# Side-chain chemistry at the interface of a minibinder and a MarR family regulator

A helical surface crowded with arginines poses an awkward chemical problem. Each arginine is flexible and ends in a positive charge that is costly to remove from water, yet its hydrocarbon stem offers nonpolar surface. The site studied here, on a MarR family winged helix-turn-helix transcriptional regulator from Actinomycetes, mixed such arginines with alanines, a tyrosine and small polar residues. All structures and outcomes described below were predicted by computation, and none was measured in an experiment.

Target sequence: MRQRERERALWDAFFHMDVELWQVLTRRLQADTGLSEPDWQVLDALGNAEGHTLRSFELAKTLMFGKSRLHQHVGRMEQRGLVERRPVPGDARATVVSLTPDGLSVSRRARAYRARHIREELIGGLTTDEVEQLIAISDKIRAHVRRDQAG

Starting minibinder, 94 residues: LAEELDELWALIEELNELAIEAEEAGAKKLAEEVFKVAWDLTQLAKAAEKAGEKGKEAVKELKKAVREALKIFREKYKEWRKKHPGKKGRRRRR

This is the structural model for those sequences.
Amino acid sequence: MRQRERERALWDAFFHMDVELWQVLTRRLQADTGLSEPDWQVLDALGNAEGHTLRSFELAKTLMFGKSRLHQHVGRMEQRGLVERRPVPGDARATVVSLTPDGLSVSRRARAYRARHIREELIGGLTTDEVEQLIAISDKIRAHVRRDQAG
Amino acid sequence: LAEELDELWALIEELNELAIEAEEAGAKKLAEEVFKVAWDLTQLAKAAEKAGEKGKEAVKELKKAVREALKIFREKYKEWRKKHPGKKGRRRRR
Repeated sequence: MRQRERERALWDAFFHMDVELWQVLTRRLQADTGLSEPDWQVLDALGNAEGHTLRSFELAKTLMFGKSRLHQHVGRMEQRGLVERRPVPGDARATVVSLTPDGLSVSRRARAYRARHIREELIGGLTTDEVEQLIAISDKIRAHVRRDQAG
Repeated sequence: LAEELDELWALIEELNELAIEAEEAGAKKLAEEVFKVAWDLTQLAKAAEKAGEKGKEAVKELKKAVREALKIFREKYKEWRKKHPGKKGRRRRR
């Protein structure tokens, strides 16, 4: 295979793998838990945070959401009883978002299902050696992408 | 330490799978208990993993705790199934 052809084949394989994997993971999450991918991203970020609480701007940054998109999505999740919002004392412009008890319960359950989905859809198609190679390749690519962030 | 952590994570996976099995069979309250314990053990496992070599004893203790949890919850699930004999058991896995 010539170099240019190999480069195109690599990109096509990577792109289609990424799109198809996330499509099946999103579909399974919805089917098994009723959650959208943004629902899960909010729950996961809060679940990993101290006190299950993050400031809105931290949550937006972690999810790579615009301020307006985050506000609307969190509002819908609050209406569903999964999260609550409250102002930061001493800072009228800042809001914190916290998991409710129901949100924490849903988050725990969703984490188990997501772990199963990843195991079945990604890991289950690979040998142990292939998993290790993919980790190494992924780390190398991430390091290259981040080469300017350390400075 | 790497093998100890791999074993710990495999045991936590078993606990989460038991929770899902219980939920699918209709044992919702039991499933919620198992999900909560698995979550708590997951958080402790993450902290122990982050501690590196200093966390080695914690990993060994967590493996014991997860094995105990598995034993307890498998017995509770078995008892639940005896009380609900008309219910489907564990869903078939692919």

The binder met the target mainly through its first two helices. Helix 1 lay along the target from R109 to R119, while helix 2 reached across target R108 and R111 toward G47 and N48. Each step applied one or more swaps to the current lead, meaning the best design up to that point.

## 1. I20->D

The swap I20->D, in binder helix 1, was expected to hurt severely. The isoleucine had rested against target A112, Y113 and R116, and with aspartate the binder could no longer be placed with confidence. Despite the positive charges nearby, this spot probably needed nonpolar bulk. The starting design remained the lead.

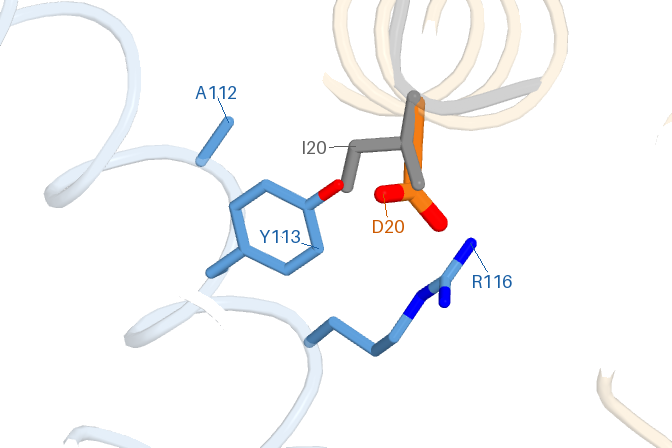
Binder swap I20->D laid onto the earlier design's pose, with the old side chain in gray, the new one in orange, and target A112, Y113 and R116 in blue. These views use one predicted model apiece and draw its polar contacts as dashes; the description keeps to bonds found in a majority of the models.

## 2. F35->G and R94->L

Together, F35->G in helix 2 and R94->L in the terminal loop were expected to do great harm, and both were discarded. Binder F35 had covered target R109 and A112, whereas R94 had no lasting contact. The variant yielded no reliable complex. Losing the ring, perhaps compounded by glycine loosening the helix, was the likelier cause, although this step did not separate the swaps.

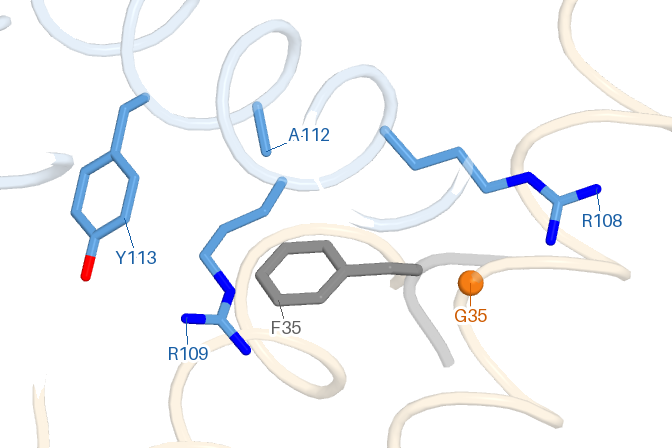
Binder swap F35->G beside target R108, R109, A112 and Y113.

## 3. E23->Q

Little change was expected from E23->Q in helix 1, so the lead stood. The glutamate had formed a salt bridge with target R109 and a hydrogen bond to Y113. Glutamine lost both but still leaned on R109. Binder E24 picked up a hydrogen bond to target Y113, which may have compensated, though it also came near the like charge of target D32.

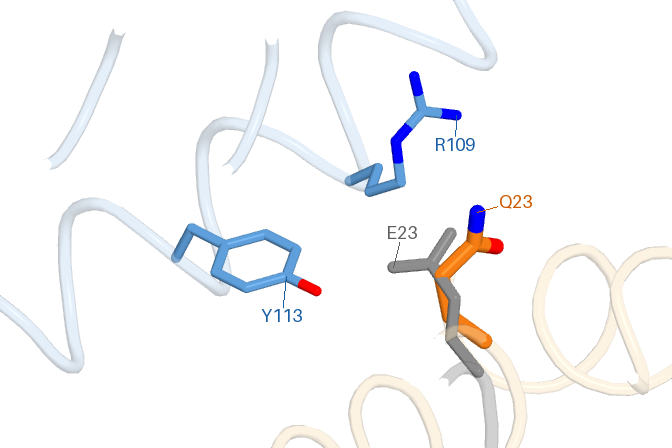
Binder swap E23->Q with target R109 and Y113.

## 4. E24->R

Reversing a helix 1 charge with E24->R was expected neither to help nor to hurt, and it was not kept. Glutamate had paired with target R116. Arginine instead paired with target D32 while sitting close to the positive R116, so the gains and losses may have roughly cancelled.

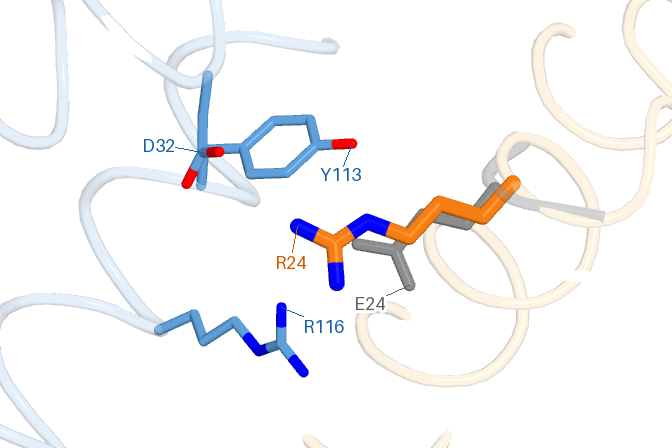
Binder swap E24->R among target D32, Y113 and R116.

## 5. E24->M

At the same position, E24->M made no appreciable difference to the prediction, and the lead kept its glutamate. Methionine gave up the salt bridge to target R116 and only grazed that residue and Y113. Since negative, positive and nonpolar side chains fared alike, binder position 24 appeared to contribute little.

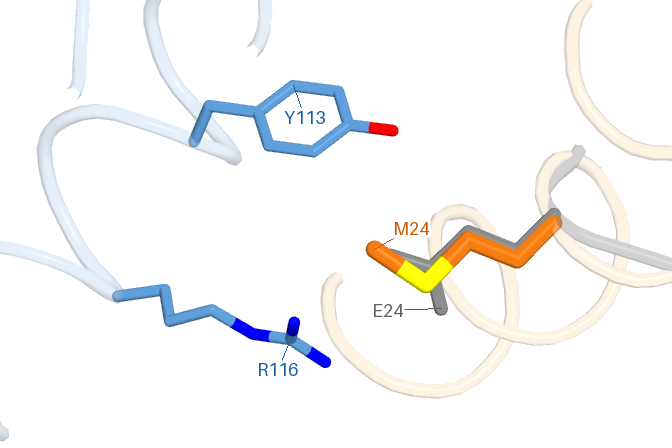
Binder swap E24->M near target Y113 and R116.

## 6. W39->F and E75->K

The pairing of W39->F in helix 2 with E75->K in helix 3 was expected to help, and this variant became the current lead. Like tryptophan, phenylalanine lay against target G47, R108 and R111, but it touched H52 in place of L104. Binder F35 also gained contact with target R108.

The smaller ring may have let helix 2 settle differently. Position 75 made no steady contact before or after, but its charge reversal could have acted indirectly, so neither swap could be credited alone.

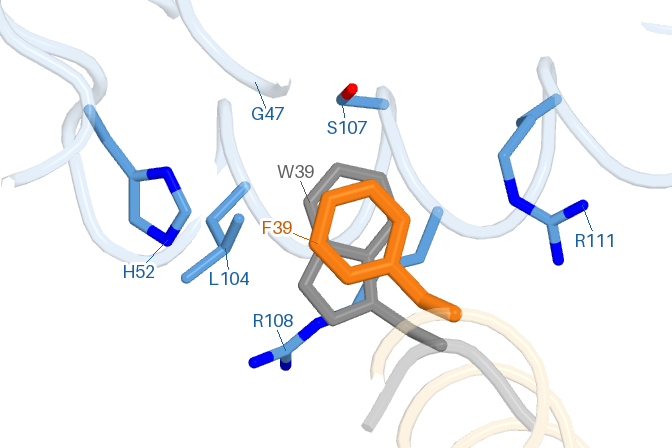
Binder swap W39->F with target G47, H52, L104, S107, R108 and R111.

## 7. E32->K

The helix 2 swap E32->K was expected to have essentially no effect and was not carried forward. Binder E32 had accepted a hydrogen bond from target S105, which lysine merely brushed. Binder F39 also lost touch with target H52. Neither interaction seemed to be decisive.

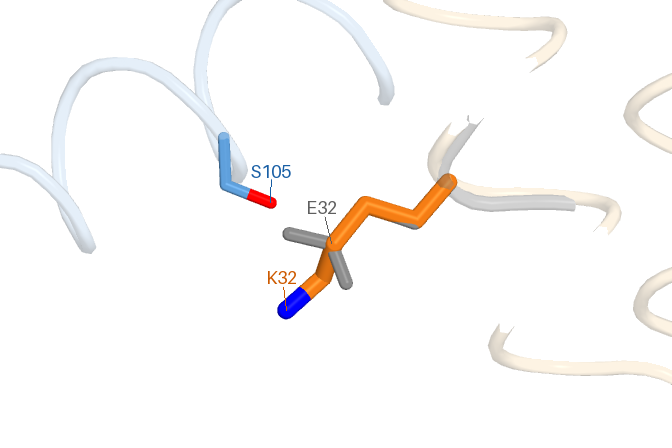
Binder swap E32->K next to target S105.

## 8. E23->D

Shortening an acidic side chain in helix 1, through E23->D, was expected to help, and the swap joined the lead. Aspartate kept the salt bridge to target R109 and the hydrogen bond to Y113, though it no longer lay along R109. Elsewhere, binder R92 formed a salt bridge with target D32, and binder K28 came near the like charge of target R109.

With fewer rotatable bonds, aspartate may have held the same polar partners at a lower cost in flexibility. Because glutamine had matched glutamate here, geometry seemed a better explanation than charge alone.

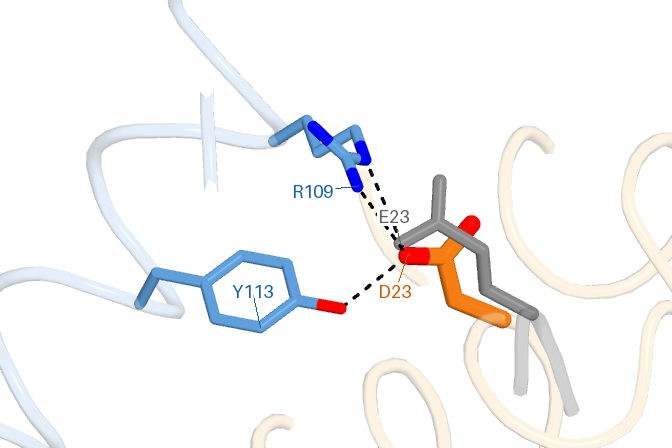
Binder swap E23->D facing target R109 and Y113.

## 9. E13->Q

Neither benefit nor harm was expected from E13->Q in helix 1, and the current lead was retained. Glutamine stayed against target R119 but lost the salt bridge, and binder R92 lost its pairing with target D32. These ion pairs were apparently dispensable, as is common where water competes for the charges.

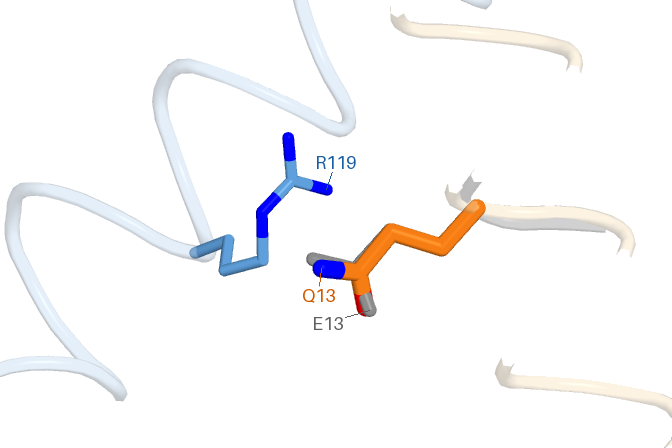
Binder swap E13->Q alongside target R119.

## 10. E13->Q and N16->V

When E13->Q was combined with N16->V, also in helix 1, the result was expected to hurt and was set aside. Valine touched target A112, as asparagine had, and the same salt bridges were lost as in step 9. Since E13->Q alone had been neutral, the harm pointed to valine, at least in this combination. Its branched side chain is a modest helix former and cannot form hydrogen bonds, either of which might have mattered.

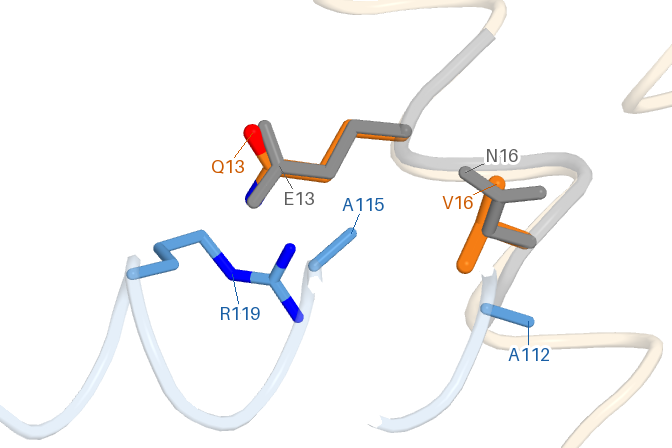
Binder swaps E13->Q and N16->V with target A112, A115 and R119.

## 11. N16->Y

On its own, N16->Y was expected to hurt badly, leaving the lead unchanged. Tyrosine still met target A112, but the binder shifted on the target, and binder R92 parted from target D32. A plausible reading was that position 16 lay too close to the target helix to accommodate a large ring.

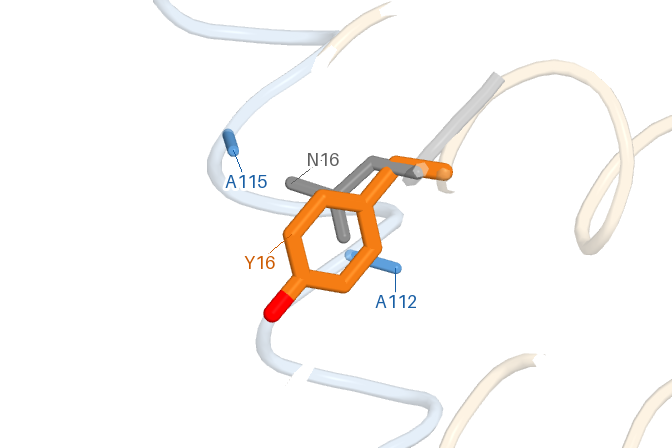
Binder swap N16->Y opposite target A112 and A115.

## 12. E17->W

Severe harm was expected from E17->W in helix 1, and the swap was dropped. In the current lead, this glutamate formed a salt bridge with target R116. With tryptophan, no dependable binding arrangement emerged. The lost charge, the added bulk or both could have been responsible.

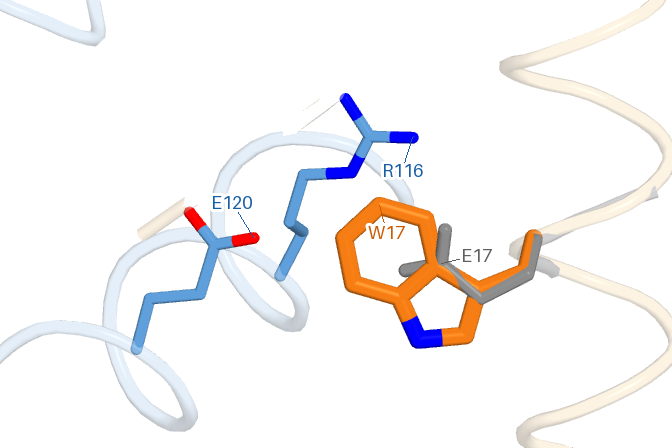
Binder swap E17->W laid onto the earlier design's pose, with target R116 and E120.

## 13. K36->E and F39->E

Two helix 2 swaps, K36->E and F39->E, were jointly expected to hurt, and neither was adopted. At position 36, a like-charge encounter with target R108 became a salt bridge. At position 39, glutamate paired with target R111 and still touched R108, but the ring's close fit against H52 and R111 was gone, and the binder moved. The new ion pairs seemingly failed to repay the lost aromatic surface, although the effect of K36->E alone remained unknown.

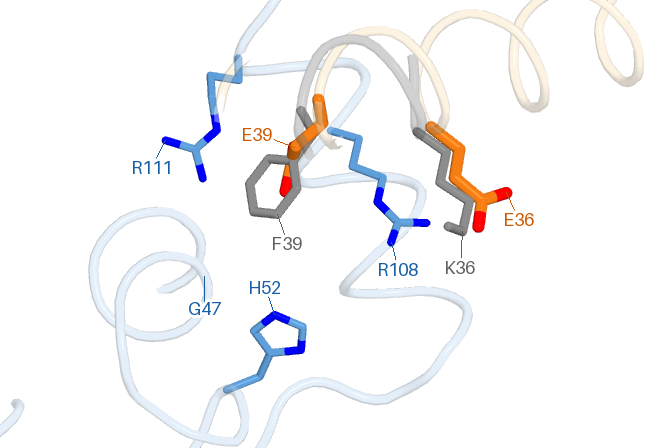
Binder swaps F39->E and K36->E with target G47, H52, R108 and R111.

## 14. F39->V

The single swap F39->V was expected to hurt, so phenylalanine stayed. The ring had reached target H52, R108 and R111, whereas valine reached only R108. This suggested that nonpolar character was insufficient here without the breadth to span the neighbouring arginines.

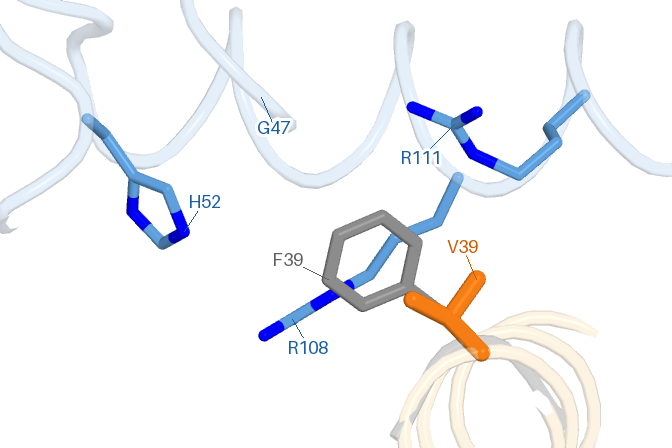
Binder swap F39->V near target G47, H52, R108 and R111.

## 15. F39->W

Restoring the original residue with F39->W was expected to leave the design about as good as before, and the lead did not change. Tryptophan covered target R108 and R111 and touched G47 in place of H52, while binder R92 lost its salt bridge to target D32. The two rings thus appeared interchangeable in this background, which cautioned against attributing the gain in step 6 to phenylalanine alone.

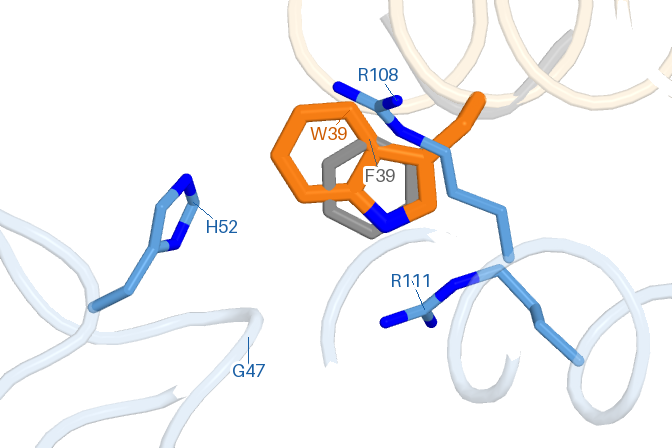
Binder swap F39->W beside target G47, H52, R108 and R111.

## 16. N16->D

In helix 1, N16->D was expected to help, and it was taken into the current lead. Aspartate preserved the contact with target A112 and added a salt bridge to R111. Binder T42 gained a hydrogen bond to that same arginine, although the pairing of binder R92 with target D32 was lost.

Aspartate is nearly the same size and shape as asparagine. It probably supplied a complementary charge without disturbing the fit, something neither valine nor tyrosine could offer.

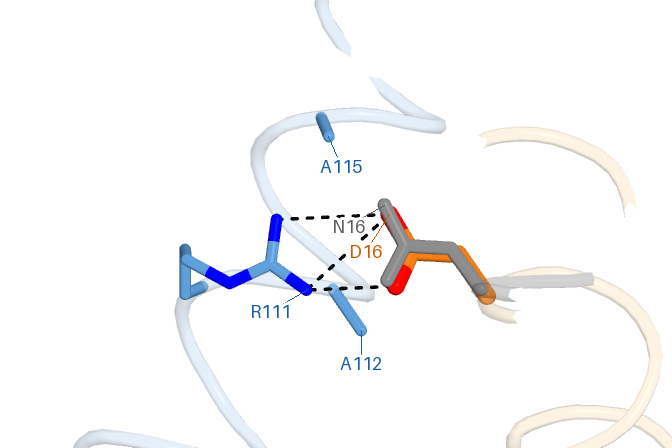
Binder swap N16->D with target R111, A112 and A115.

## 17. F35->D

Placing an acid in helix 2 with F35->D was expected to hurt greatly, and the lead was kept. The phenylalanine had nestled against target R108, R109 and A112, and without it the binder's position became uncertain. Together with the glycine variant in step 2, this implied that the site needed a large nonpolar side chain, even with arginines on either hand.

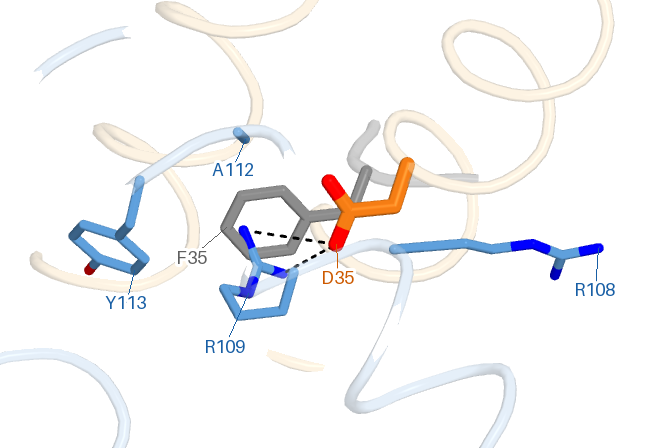
Binder swap F35->D among target R108, R109, A112 and Y113.

## 18. F39->Y

Adding a hydroxyl through F39->Y was expected to make little difference, and it was not retained. Tyrosine exchanged the contact with target G47 for L104 and S107 while remaining against R108 and R111. Every aromatic residue tried here covered those arginines, which suggested that this mattered more than the peripheral contacts.

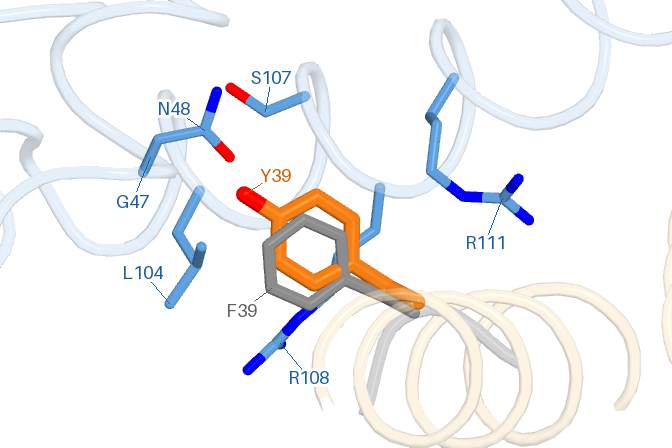
Binder swap F39->Y with target G47, N48, L104, S107, R108 and R111.

## The resulting design and the preferences of the site

The best design was the lead established in step 16. It carried N16->D, E23->D, W39->F and E75->K, which together were expected to help greatly relative to the start, and its interface was predicted with confidence.

Final sequence: LAEELDELWALIEELDELAIEADEAGAKKLAEEVFKVAFDLTQLAKAAEKAGEKGKEAVKELKKAVREALKIFRKKYKEWRKKHPGKKGRRRRR

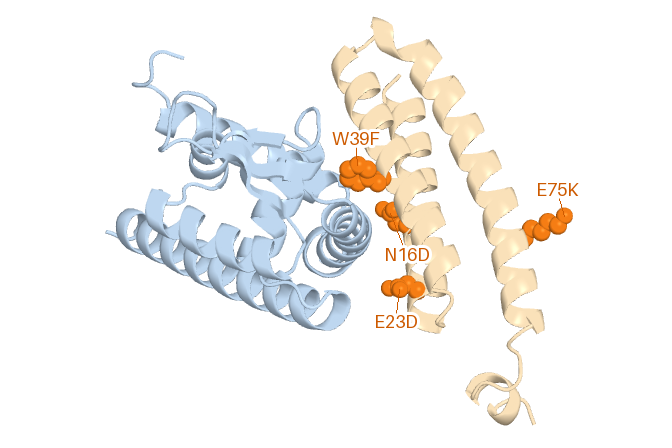
The whole final complex, with the target in pale blue, the binder in pale orange and the side chains that differ from the start as orange spheres.

The predictions favored a nonpolar centre, with binder I20 and F35 covering target A112 and its neighbours, and an aromatic ring at binder position 39 lying across target R108 and R111. Phenylalanine, tryptophan and tyrosine served about equally at that last position. Around this centre they favored well-placed acids: aspartate at binder position 16 for target R111, aspartate at 23 for target R109 and Y113, and the retained glutamate at 17 for target R116, though only tryptophan was tested against it. Binder positions 13, 24 and 32 tolerated the swaps tried.

The predictions disfavored aspartate at binder positions 20 and 35, loss of the ring at 35 or 39, valine or tyrosine at 16, and tryptophan at 17. On this arginine-rich surface, added negative charge was expected to help where it preserved the shape of a polar residue, and to hurt where it displaced a nonpolar anchor.